# Designing a nanobody against a DUF465 protein

The target is a DUF465 domain-containing protein from Bergeyella porcorum: MCDINTKFRLHQDKINTLRAHYPRFERIYTEYEMMEQQFSLLENSDETLALPDDFINAIALQISYLEDEIEDWLLEERD

The starting nanobody, numbered sequentially along its chain: QVQLQESGGGLVQAGSSLRLACAATGSLSSFDFLGWYRQAPGKQRGMVAIITSSDFTIYADSVKGRFTISRDNAKNTVYLQMNSLKPEDTATYYCHAAEIAEFFASPGVYQYWGQGTQVTVSS

Folding the sequences together gives this model.
Amino acid sequence: MCDINTKFRLHQDKINTLRAHYPRFERIYTEYEMMEQQFSLLENSDETLALPDDFINAIALQISYLEDEIEDWLLEERD
Amino acid sequence: QVQLQESGGGLVQAGSSLRLACAATGSLSSFDFLGWYRQAPGKQRGMVAIITSSDFTIYADSVKGRFTISRDNAKNTVYLQMNSLKPEDTATYYCHAAEIAEFFASPGVYQYWGQGTQVTVSS
Repeated sequence: MCDINTKFRLHQDKINTLRAHYPRFERIYTEYEMMEQQFSLLENSDETLALPDDFINAIALQISYLEDEIEDWLLEERD
Repeated sequence: QVQLQESGGGLVQAGSSLRLACAATGSLSSFDFLGWYRQAPGKQRGMVAIITSSDFTIYADSVKGRFTISRDNAKNTVYLQMNSLKPEDTATYYCHAAEIAEFFASPGVYQYWGQGTQVTVSS
């Protein structure tokens, strides 16, 4: 089982619709998926102690901002 | 082994602009994250800007609206355009690259740092 828990698993039909119709949302969601996957790989790496603390914190914070923006799209159905 | 070399630093007056460049000996397209960090004497190194492989950008709050990170994959170069410079921006600026390898069963992280370039902003 290679699935990772996602915050938006119950919204996948609407996400797929938004991705198909709104290029801005597609870019946001693609970046979210890539960063979340990369962050998970970082957490599993033996080399995480060598990374700057600010790097790790910046990535985690950006994931949170992307999640907030995705939530906005899911609630408002703009553009 | 990838090497990163910064350039473009210098001594400037407050309100001036500078453009830093970071040249890589290998392809930049293999890195998942490219970024700029800075360290002033007696302070911890801090993130300034990060650009992802899909050109998404992240900035420290203190530089938002003044600094812009970009890259040119054809030239294997990452840039930091710094506008409206303040004395508080005085620091050594470092280029950073990270690649998260998923080959084989174990993920690994590879990172590289430049040697740094000095930016001094006089009041």

All structures and effects on binding here are a computer model's presumably reasonable guesses, not measurements.

## 1. What does leucine do at position 33?

Binder phenylalanine 33, in CDR1, goes to leucine. The ring rests against target Gln38, Phe55 and Ile59.

Result: Predicted binding is much weaker, and the binder has no reliable placement. Leucine is also hydrophobic, so the site probably needs the ring's size or flat shape.

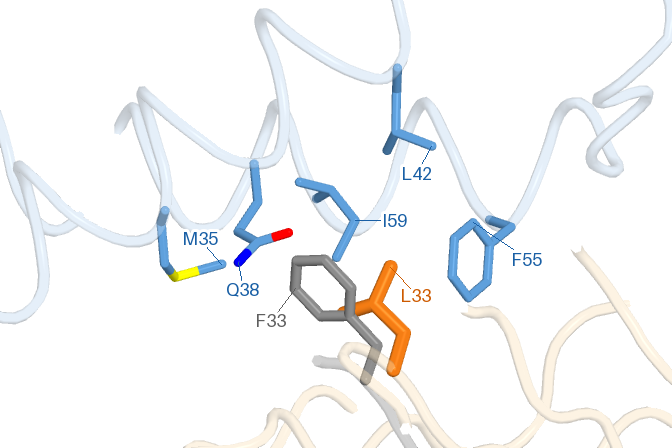
Phenylalanine 33 to leucine near target Gln38, Phe55 and Ile59, with the old side chain gray, the new one orange and target residues blue. These views use one predicted model apiece and draw its polar contacts as dashes; the text follows the consensus of the predictions, so the two can differ.

## 2. How do larger residues fare at 52 and 100?

Binder threonine 52 goes to tryptophan and isoleucine 100 to arginine. Thr52, in CDR2, hydrogen-bonds to target Glu31. Ile100, in CDR3, meets target Gln38, Leu41 and Leu42.

Result: The pair is expected to hurt, and the docking becomes uncertain. Losing a hydroxyl or putting a charge against leucines could each be responsible.

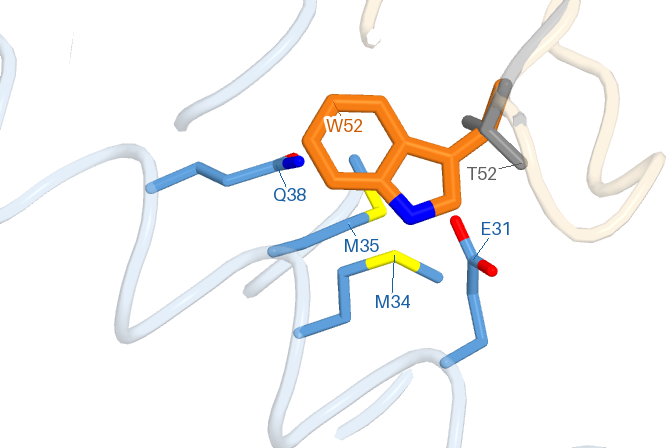
Threonine 52 to tryptophan, overlaid on the template's pose, near target Glu31, Met34 and Met35.

## 3. What does threonine do at position 96?

Binder histidine 96, at the base of CDR3, goes to threonine. The histidine only grazes target Pro52 and Phe55.

Result: This variant is predicted to bind far more weakly, with no dependable pose. Such light contacts do not explain so large a loss.

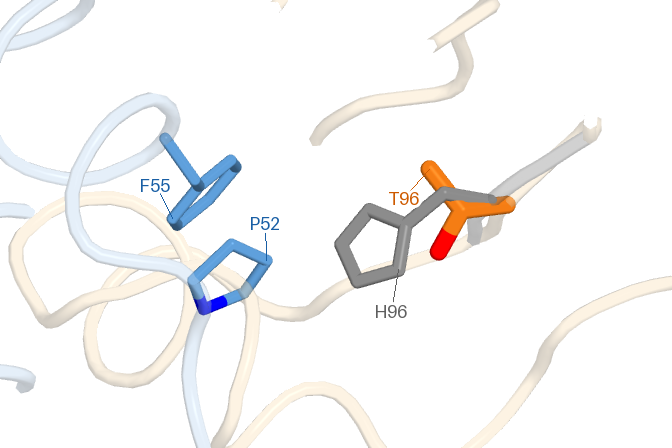
Histidine 96 to threonine, overlaid on the template's pose, near target Pro52 and Phe55.

## 4. And phenylalanine at the same position?

Binder histidine 96, still at the edge of target Pro52 and Phe55, goes to phenylalanine.

Result: The mutation is predicted to be harmless but brings no gain, so His96 stays. The new ring lies against target Phe55. Since histidine and phenylalanine both serve where threonine does not, a flat ring may be what matters.

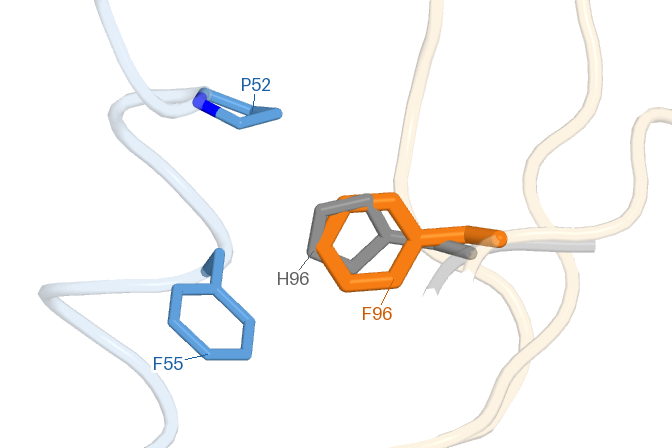
Histidine 96 to phenylalanine near target Pro52 and Phe55.

## 5. What do serines do at 55 and 108?

Binder aspartate 55 and glycine 108 both go to serine. Asp55 has no consistent contact with the target, while Gly108 brushes target Ser45 and Glu47.

Result: Predicted binding is about the same, and the template stays. Neither serine adds a contact, which suggests these peripheral positions have some freedom.

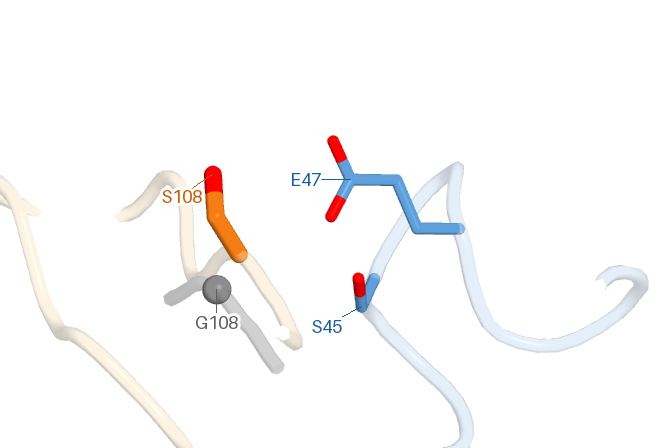
Glycine 108 to serine near target Ser45 and Glu47.

## 6. What happens when 56 shrinks and 109 grows?

Binder phenylalanine 56 goes to serine and valine 109 to isoleucine. Phe56 touches target Glu31, Gln62 and Leu66. Val109 sits against target Leu42 and Leu51, with a backbone hydrogen bond to Glu47.

Result: The pair is expected to make little difference and is not kept. Ser56 hydrogen-bonds to target Glu31 while binder Ser54 loses that bond, and Ile109 adds contact with target Ser45. Gains and losses may cancel.

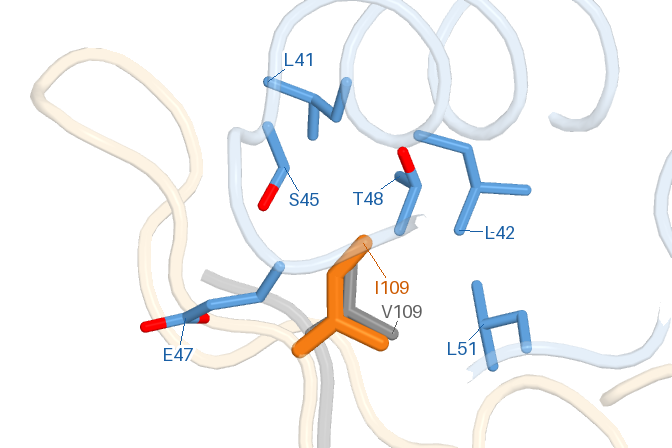
Valine 109 to isoleucine near target Leu42, Ser45, Glu47 and Leu51.

## 7. How do lysine at 33 and asparagine at 52 fare?

Binder phenylalanine 33 goes to lysine and threonine 52 to asparagine. The ring covers target Gln38, Phe55 and Ile59, and the threonine bonds to target Glu31.

Result: Together they are predicted to weaken binding greatly, leaving no trustworthy structure. A charge on that largely hydrophobic patch is a plausible cause, though Asn52 may contribute.

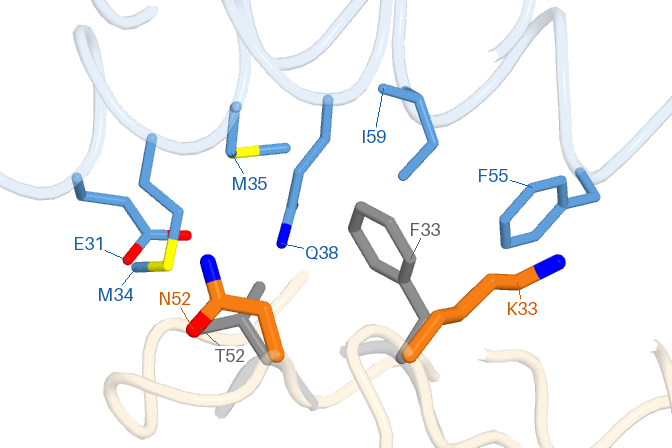
Phenylalanine 33 to lysine and threonine 52 to asparagine, overlaid on the template's pose, near target Glu31, Phe55 and Ile59.

## 8. What comes of changing 33, 50, 100 and 111?

Binder phenylalanine 33 goes to tyrosine, isoleucine 50 to valine, isoleucine 100 to phenylalanine and glutamine 111 to valine. Phe33 and Ile50 share target Phe55, and Ile100 meets target Gln38, Leu41 and Leu42. Gln111 touches target Leu51 and hydrogen-bonds to the backbone of Ala50.

Result: The set is predicted to be harmful, and its pose is unresolved. Valine cannot make glutamine's side-chain hydrogen bond, but any of the four could be at fault.

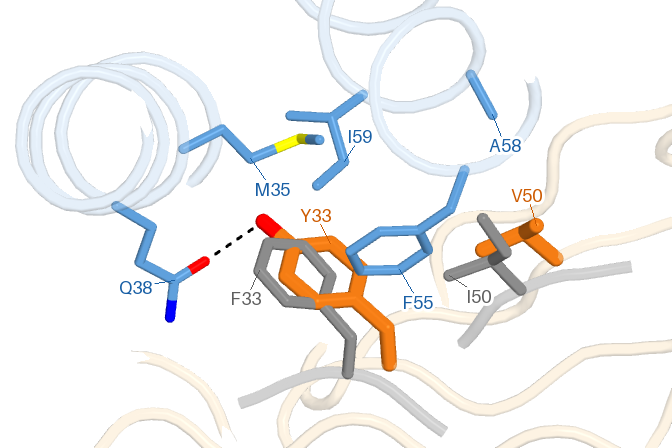
Phenylalanine 33 to tyrosine and isoleucine 50 to valine near target Gln38, Phe55 and Ile59.

## 9. What do phenylalanine at 50 and lysine at 52 do?

In the binder's CDR2, isoleucine 50 goes to phenylalanine and threonine 52 to lysine. They contact target Phe55 and Glu31, respectively.

Result: Predicted binding is weaker, with no clear docking position. Lysine could in principle pair with the glutamate, but either larger side chain may crowd the interface.

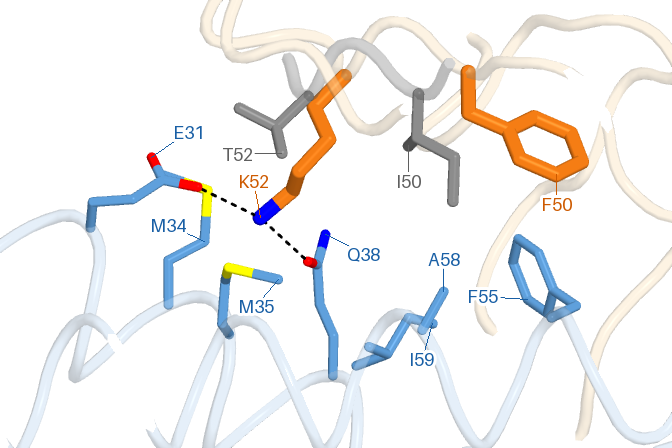
Isoleucine 50 to phenylalanine and threonine 52 to lysine near target Glu31 and Phe55.

## 10. What does methionine do at position 32?

Binder aspartate 32, in CDR1, goes to methionine. The aspartate hydrogen-bonds to target Gln38.

Result: The mutation is expected to hurt, and the model cannot place the binder with confidence. Methionine is a poor hydrogen-bond partner, so the glutamine probably prefers a polar neighbor.

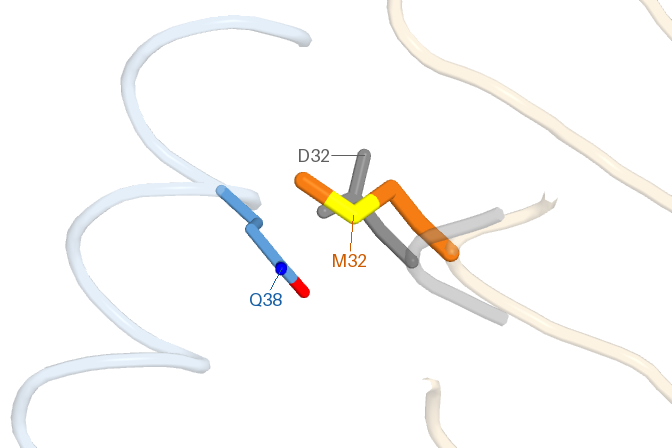
Aspartate 32 to methionine near target Gln38.

## 11. How do isoleucine at 52 and histidine at 55 fare?

Binder threonine 52 goes to isoleucine and aspartate 55 to histidine. Thr52 bonds to target Glu31, while Asp55 has no regular partner.

Result: The variant is predicted to bind more weakly, and its pose is doubtful. Isoleucine keeps threonine's branching without its hydroxyl, a likely cost, although His55 is not tested alone.

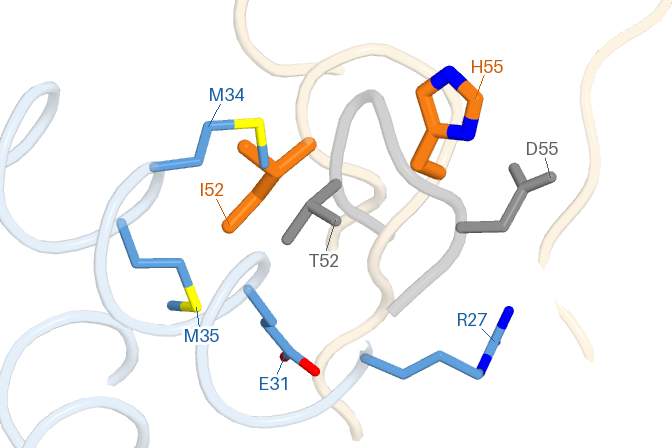
Threonine 52 to isoleucine and aspartate 55 to histidine near target Arg27 and Glu31.

## 12. What comes of changing 32, 54, 99 and 102?

Binder aspartate 32 goes to serine, serine 54 to threonine, glutamate 99 to arginine and glutamate 102 to valine. Asp32 and Ser54 hydrogen-bond to target Gln38 and Glu31, respectively. Glu99 has no lasting contact, and Glu102 leans on target Leu41.

Result: Predicted binding is stronger, and this becomes the template. Both hydrogen bonds survive, Arg99 skims target Gln38, and Val102 meets Leu41. Binder Phe33 gains target Met34 and Met35, though binder Phe56 and Val109 each lose a contact. Shedding three negative charges may suit this acidic target, but no single mutation can be credited here.

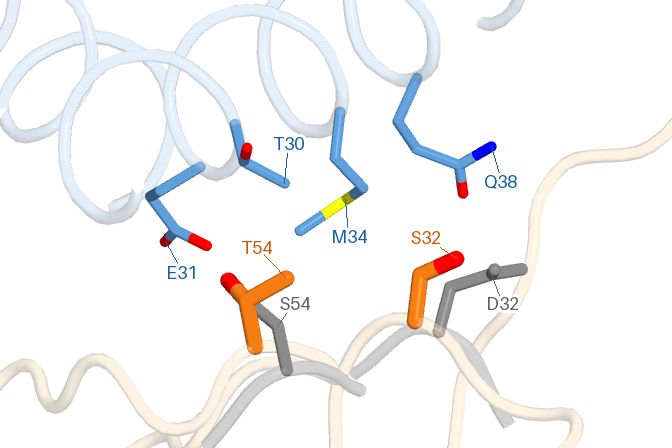
Aspartate 32 to serine and serine 54 to threonine near target Glu31, Met34 and Gln38.

## 13. What comes of changing 33, 53, 102 and 111?

Binder phenylalanine 33 goes to tyrosine, serine 53 and valine 102 to asparagine, and glutamine 111 to valine. Phe33 now spans target Met34, Met35, Gln38, Phe55 and Ile59. Ser53 grazes target Met34, Val102 touches Leu41, and Gln111 bonds to the Ala50 backbone.

Result: These are predicted to weaken binding sharply, and no convincing complex emerges. Tyr33 and Val111 also appear in round 8, making them suspects without separating them.

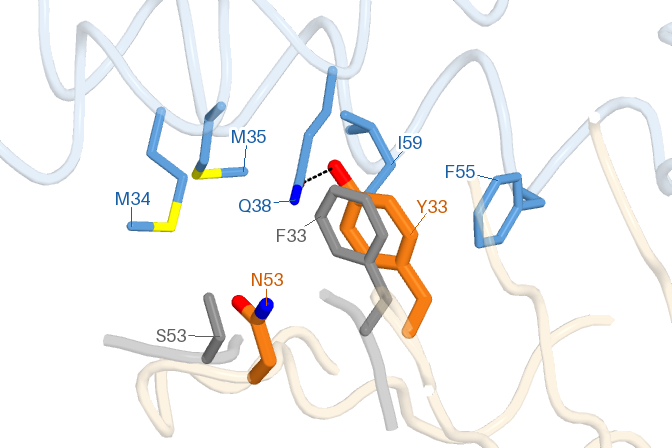
Phenylalanine 33 to tyrosine and serine 53 to asparagine near target Met34, Gln38 and Phe55.

## 14. What comes of changing 32, 58, 100 and 108?

Binder serine 32 goes to isoleucine, isoleucine 58 to asparagine, isoleucine 100 to threonine and glycine 108 to leucine. Ser32 bonds to target Gln38, Ile58 touches Gln62, Ile100 covers Gln38, Leu41 and Leu42, and Gly108 brushes Glu47.

Result: The set is expected to hurt badly. Ile32 loses the bond to target Gln38, though Thr100 makes one, and Asn58 bonds to the backbone of target Ala58. Leu108 stays peripheral. The new hydrogen bonds may not repay the loss of hydrophobic surface at 58 and 100.

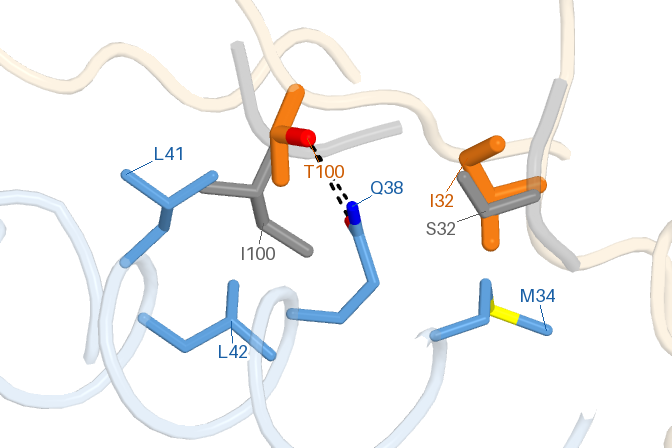
Serine 32 to isoleucine and isoleucine 100 to threonine near target Gln38, Leu41 and Leu42.

## 15. What does glutamate do at position 102?

Binder valine 102, which rests on target Leu41, goes back to glutamate.

Result: Predicted binding is weaker, so Val102 stays. Glutamate still reaches Leu41, but binder Phe33 loses target Met34 and Met35. This isolates one contributor to round 12: an uncharged, hydrophobic side chain probably suits the leucine better.

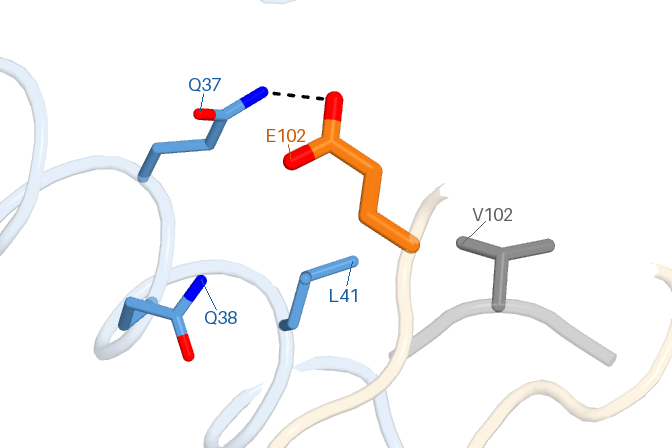
Valine 102 to glutamate near target Gln37, Gln38 and Leu41.

## 16. What comes of changing 32, 33, 56 and 100?

Binder serine 32 goes to aspartate, phenylalanine 33 to leucine, phenylalanine 56 to valine and isoleucine 100 to tyrosine. Ser32, Phe33 and Ile100 surround target Gln38, while Phe56 lies along target Arg27, Ile28, Glu31 and Leu66.

Result: The variant is predicted to bind much more weakly and lacks a credible pose. Leu33 is costly alone in round 1 and could account for this, so we learn little about the others.

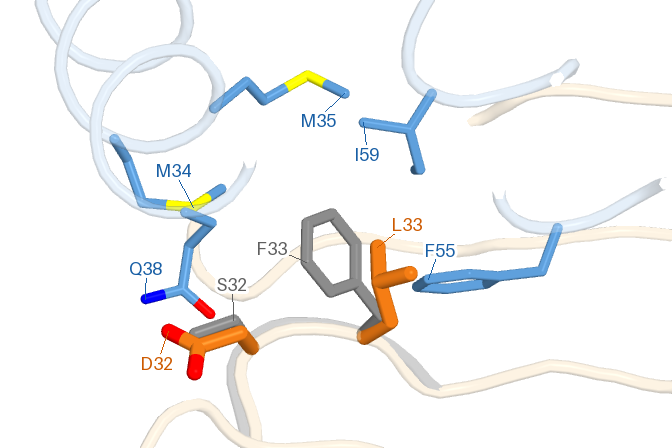
Serine 32 to aspartate and phenylalanine 33 to leucine, overlaid on the template's pose, near target Gln38, Phe55 and Ile59.

## 17. How do valine at 98 and arginine at 108 fare?

In the binder's CDR3, alanine 98 goes to valine and glycine 108 to arginine. Ala98 touches target Phe55, and Gly108 just reaches target Glu47.

Result: The pair is predicted to be helpful and joins the template. Val98 stays against Phe55, while Arg108 only skims Ser45 and Glu47. Binder Ile50 gains target Ile59, though binder Phe33 loses both methionines. Valine may fill space better, or arginine may complement the target's negative charge; this round cannot tell which.

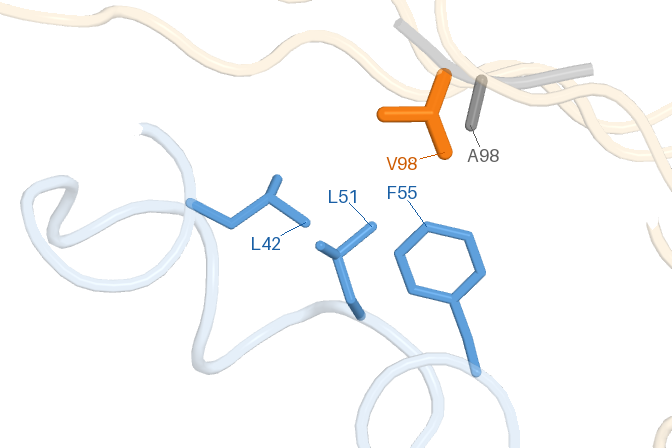
Alanine 98 to valine near target Leu42, Leu51 and Phe55.

## 18. What comes of changing 52, 98, 107 and 109?

Binder threonine 52 goes to valine, valine 98 to tryptophan, proline 107 to lysine and valine 109 to tyrosine. Thr52 now only grazes target Met35. Val98 meets target Phe55, Pro107 touches Leu41, Asn44 and Ser45, and Val109 contacts Leu42 and Leu51.

Result: Predicted binding is far weaker, and the binder's position is uncertain. Two large rings may overfill spaces suited to valine, though the other mutations could matter too.

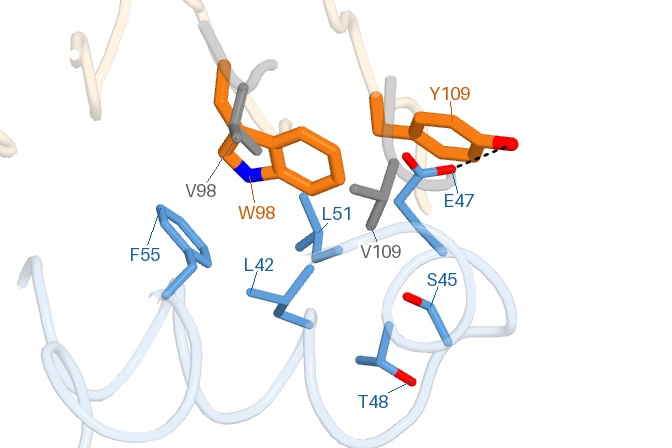
Valine 98 to tryptophan and valine 109 to tyrosine near target Leu42, Leu51 and Phe55.

## 19. What does glycine do at position 56?

Binder phenylalanine 56 goes to glycine. The ring currently touches target Glu31, Met35, Gln62 and Leu66.

Result: The variant is predicted to bind more tightly and becomes the template. Gly56 hardly reaches target Glu31, but binder Thr52 regains its hydrogen bond to that residue, and binder Ile58 picks up target Ala58. Removing the ring may let CDR2 settle better. Round 6 also suggests the ring is dispensable despite its contacts.

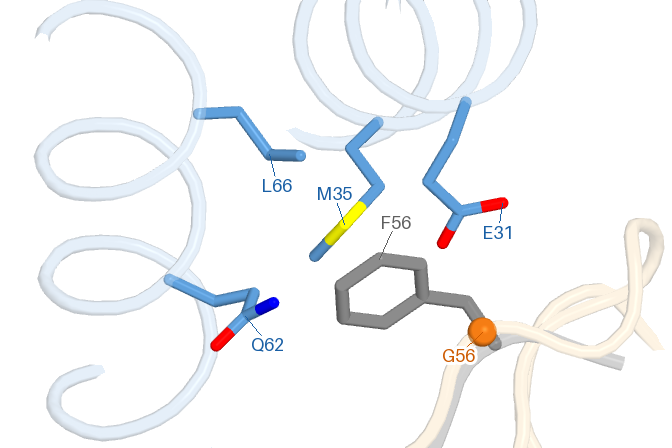
Phenylalanine 56 to glycine near target Glu31, Met35, Gln62 and Leu66.

## What this target wants

The best design carries the mutations from rounds 12, 17 and 19: QVQLQESGGGLVQAGSSLRLACAATGSLSSFSFLGWYRQAPGKQRGMVAIITSTDGTIYADSVKGRFTISRDNAKNTVYLQMNSLKPEDTATYYCHAVRIAVFFASPRVYQYWGQGTQVTVSS

It is predicted to bind far more tightly than the start, with moderate confidence in the modelled interface.

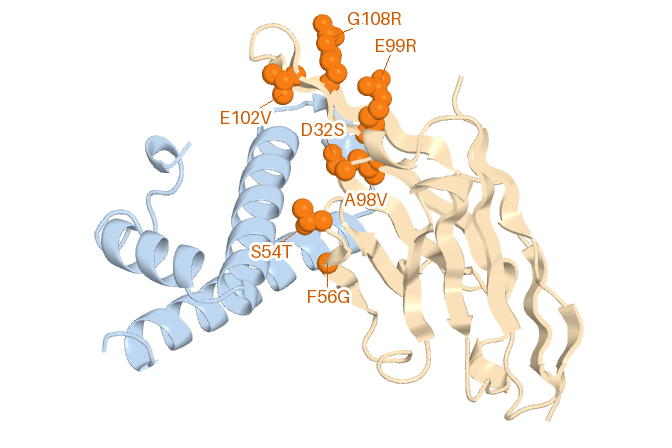
The final complex, with the target pale blue, the binder pale orange and side chains that differ from the start as orange spheres.

The predictions favor a hydrophobic center around target Phe55 and Ile59, built from binder Phe33, Ile50, Ile58 and Val98, with a ring at 96. Compact nonpolar residues at binder 100, 102, 107 and 109 cover target Leu41, Leu42 and Leu51. In the binder's framework, Tyr37 and Trp113 meet target Pro52 and Met47 holds target Asp54, though none is varied.

The favored polar contacts are binder Ser32 to target Gln38, binder Thr52 and Thr54 to target Glu31, and binder Gln111 to the target's Ala50 backbone. Glycine is preferred to phenylalanine at 56. Arginines at 99 and 108 fit the acidic target, but neither is tested alone.

The clearest things to avoid, as predicted from single mutations, are leucine at 33, threonine at 96, methionine at 32 and glutamate at 102. Replacing Thr52 or Ile100, or adding bulky rings at 50, 98 or 109, also looks unfavorable, though that evidence comes only from combined mutations.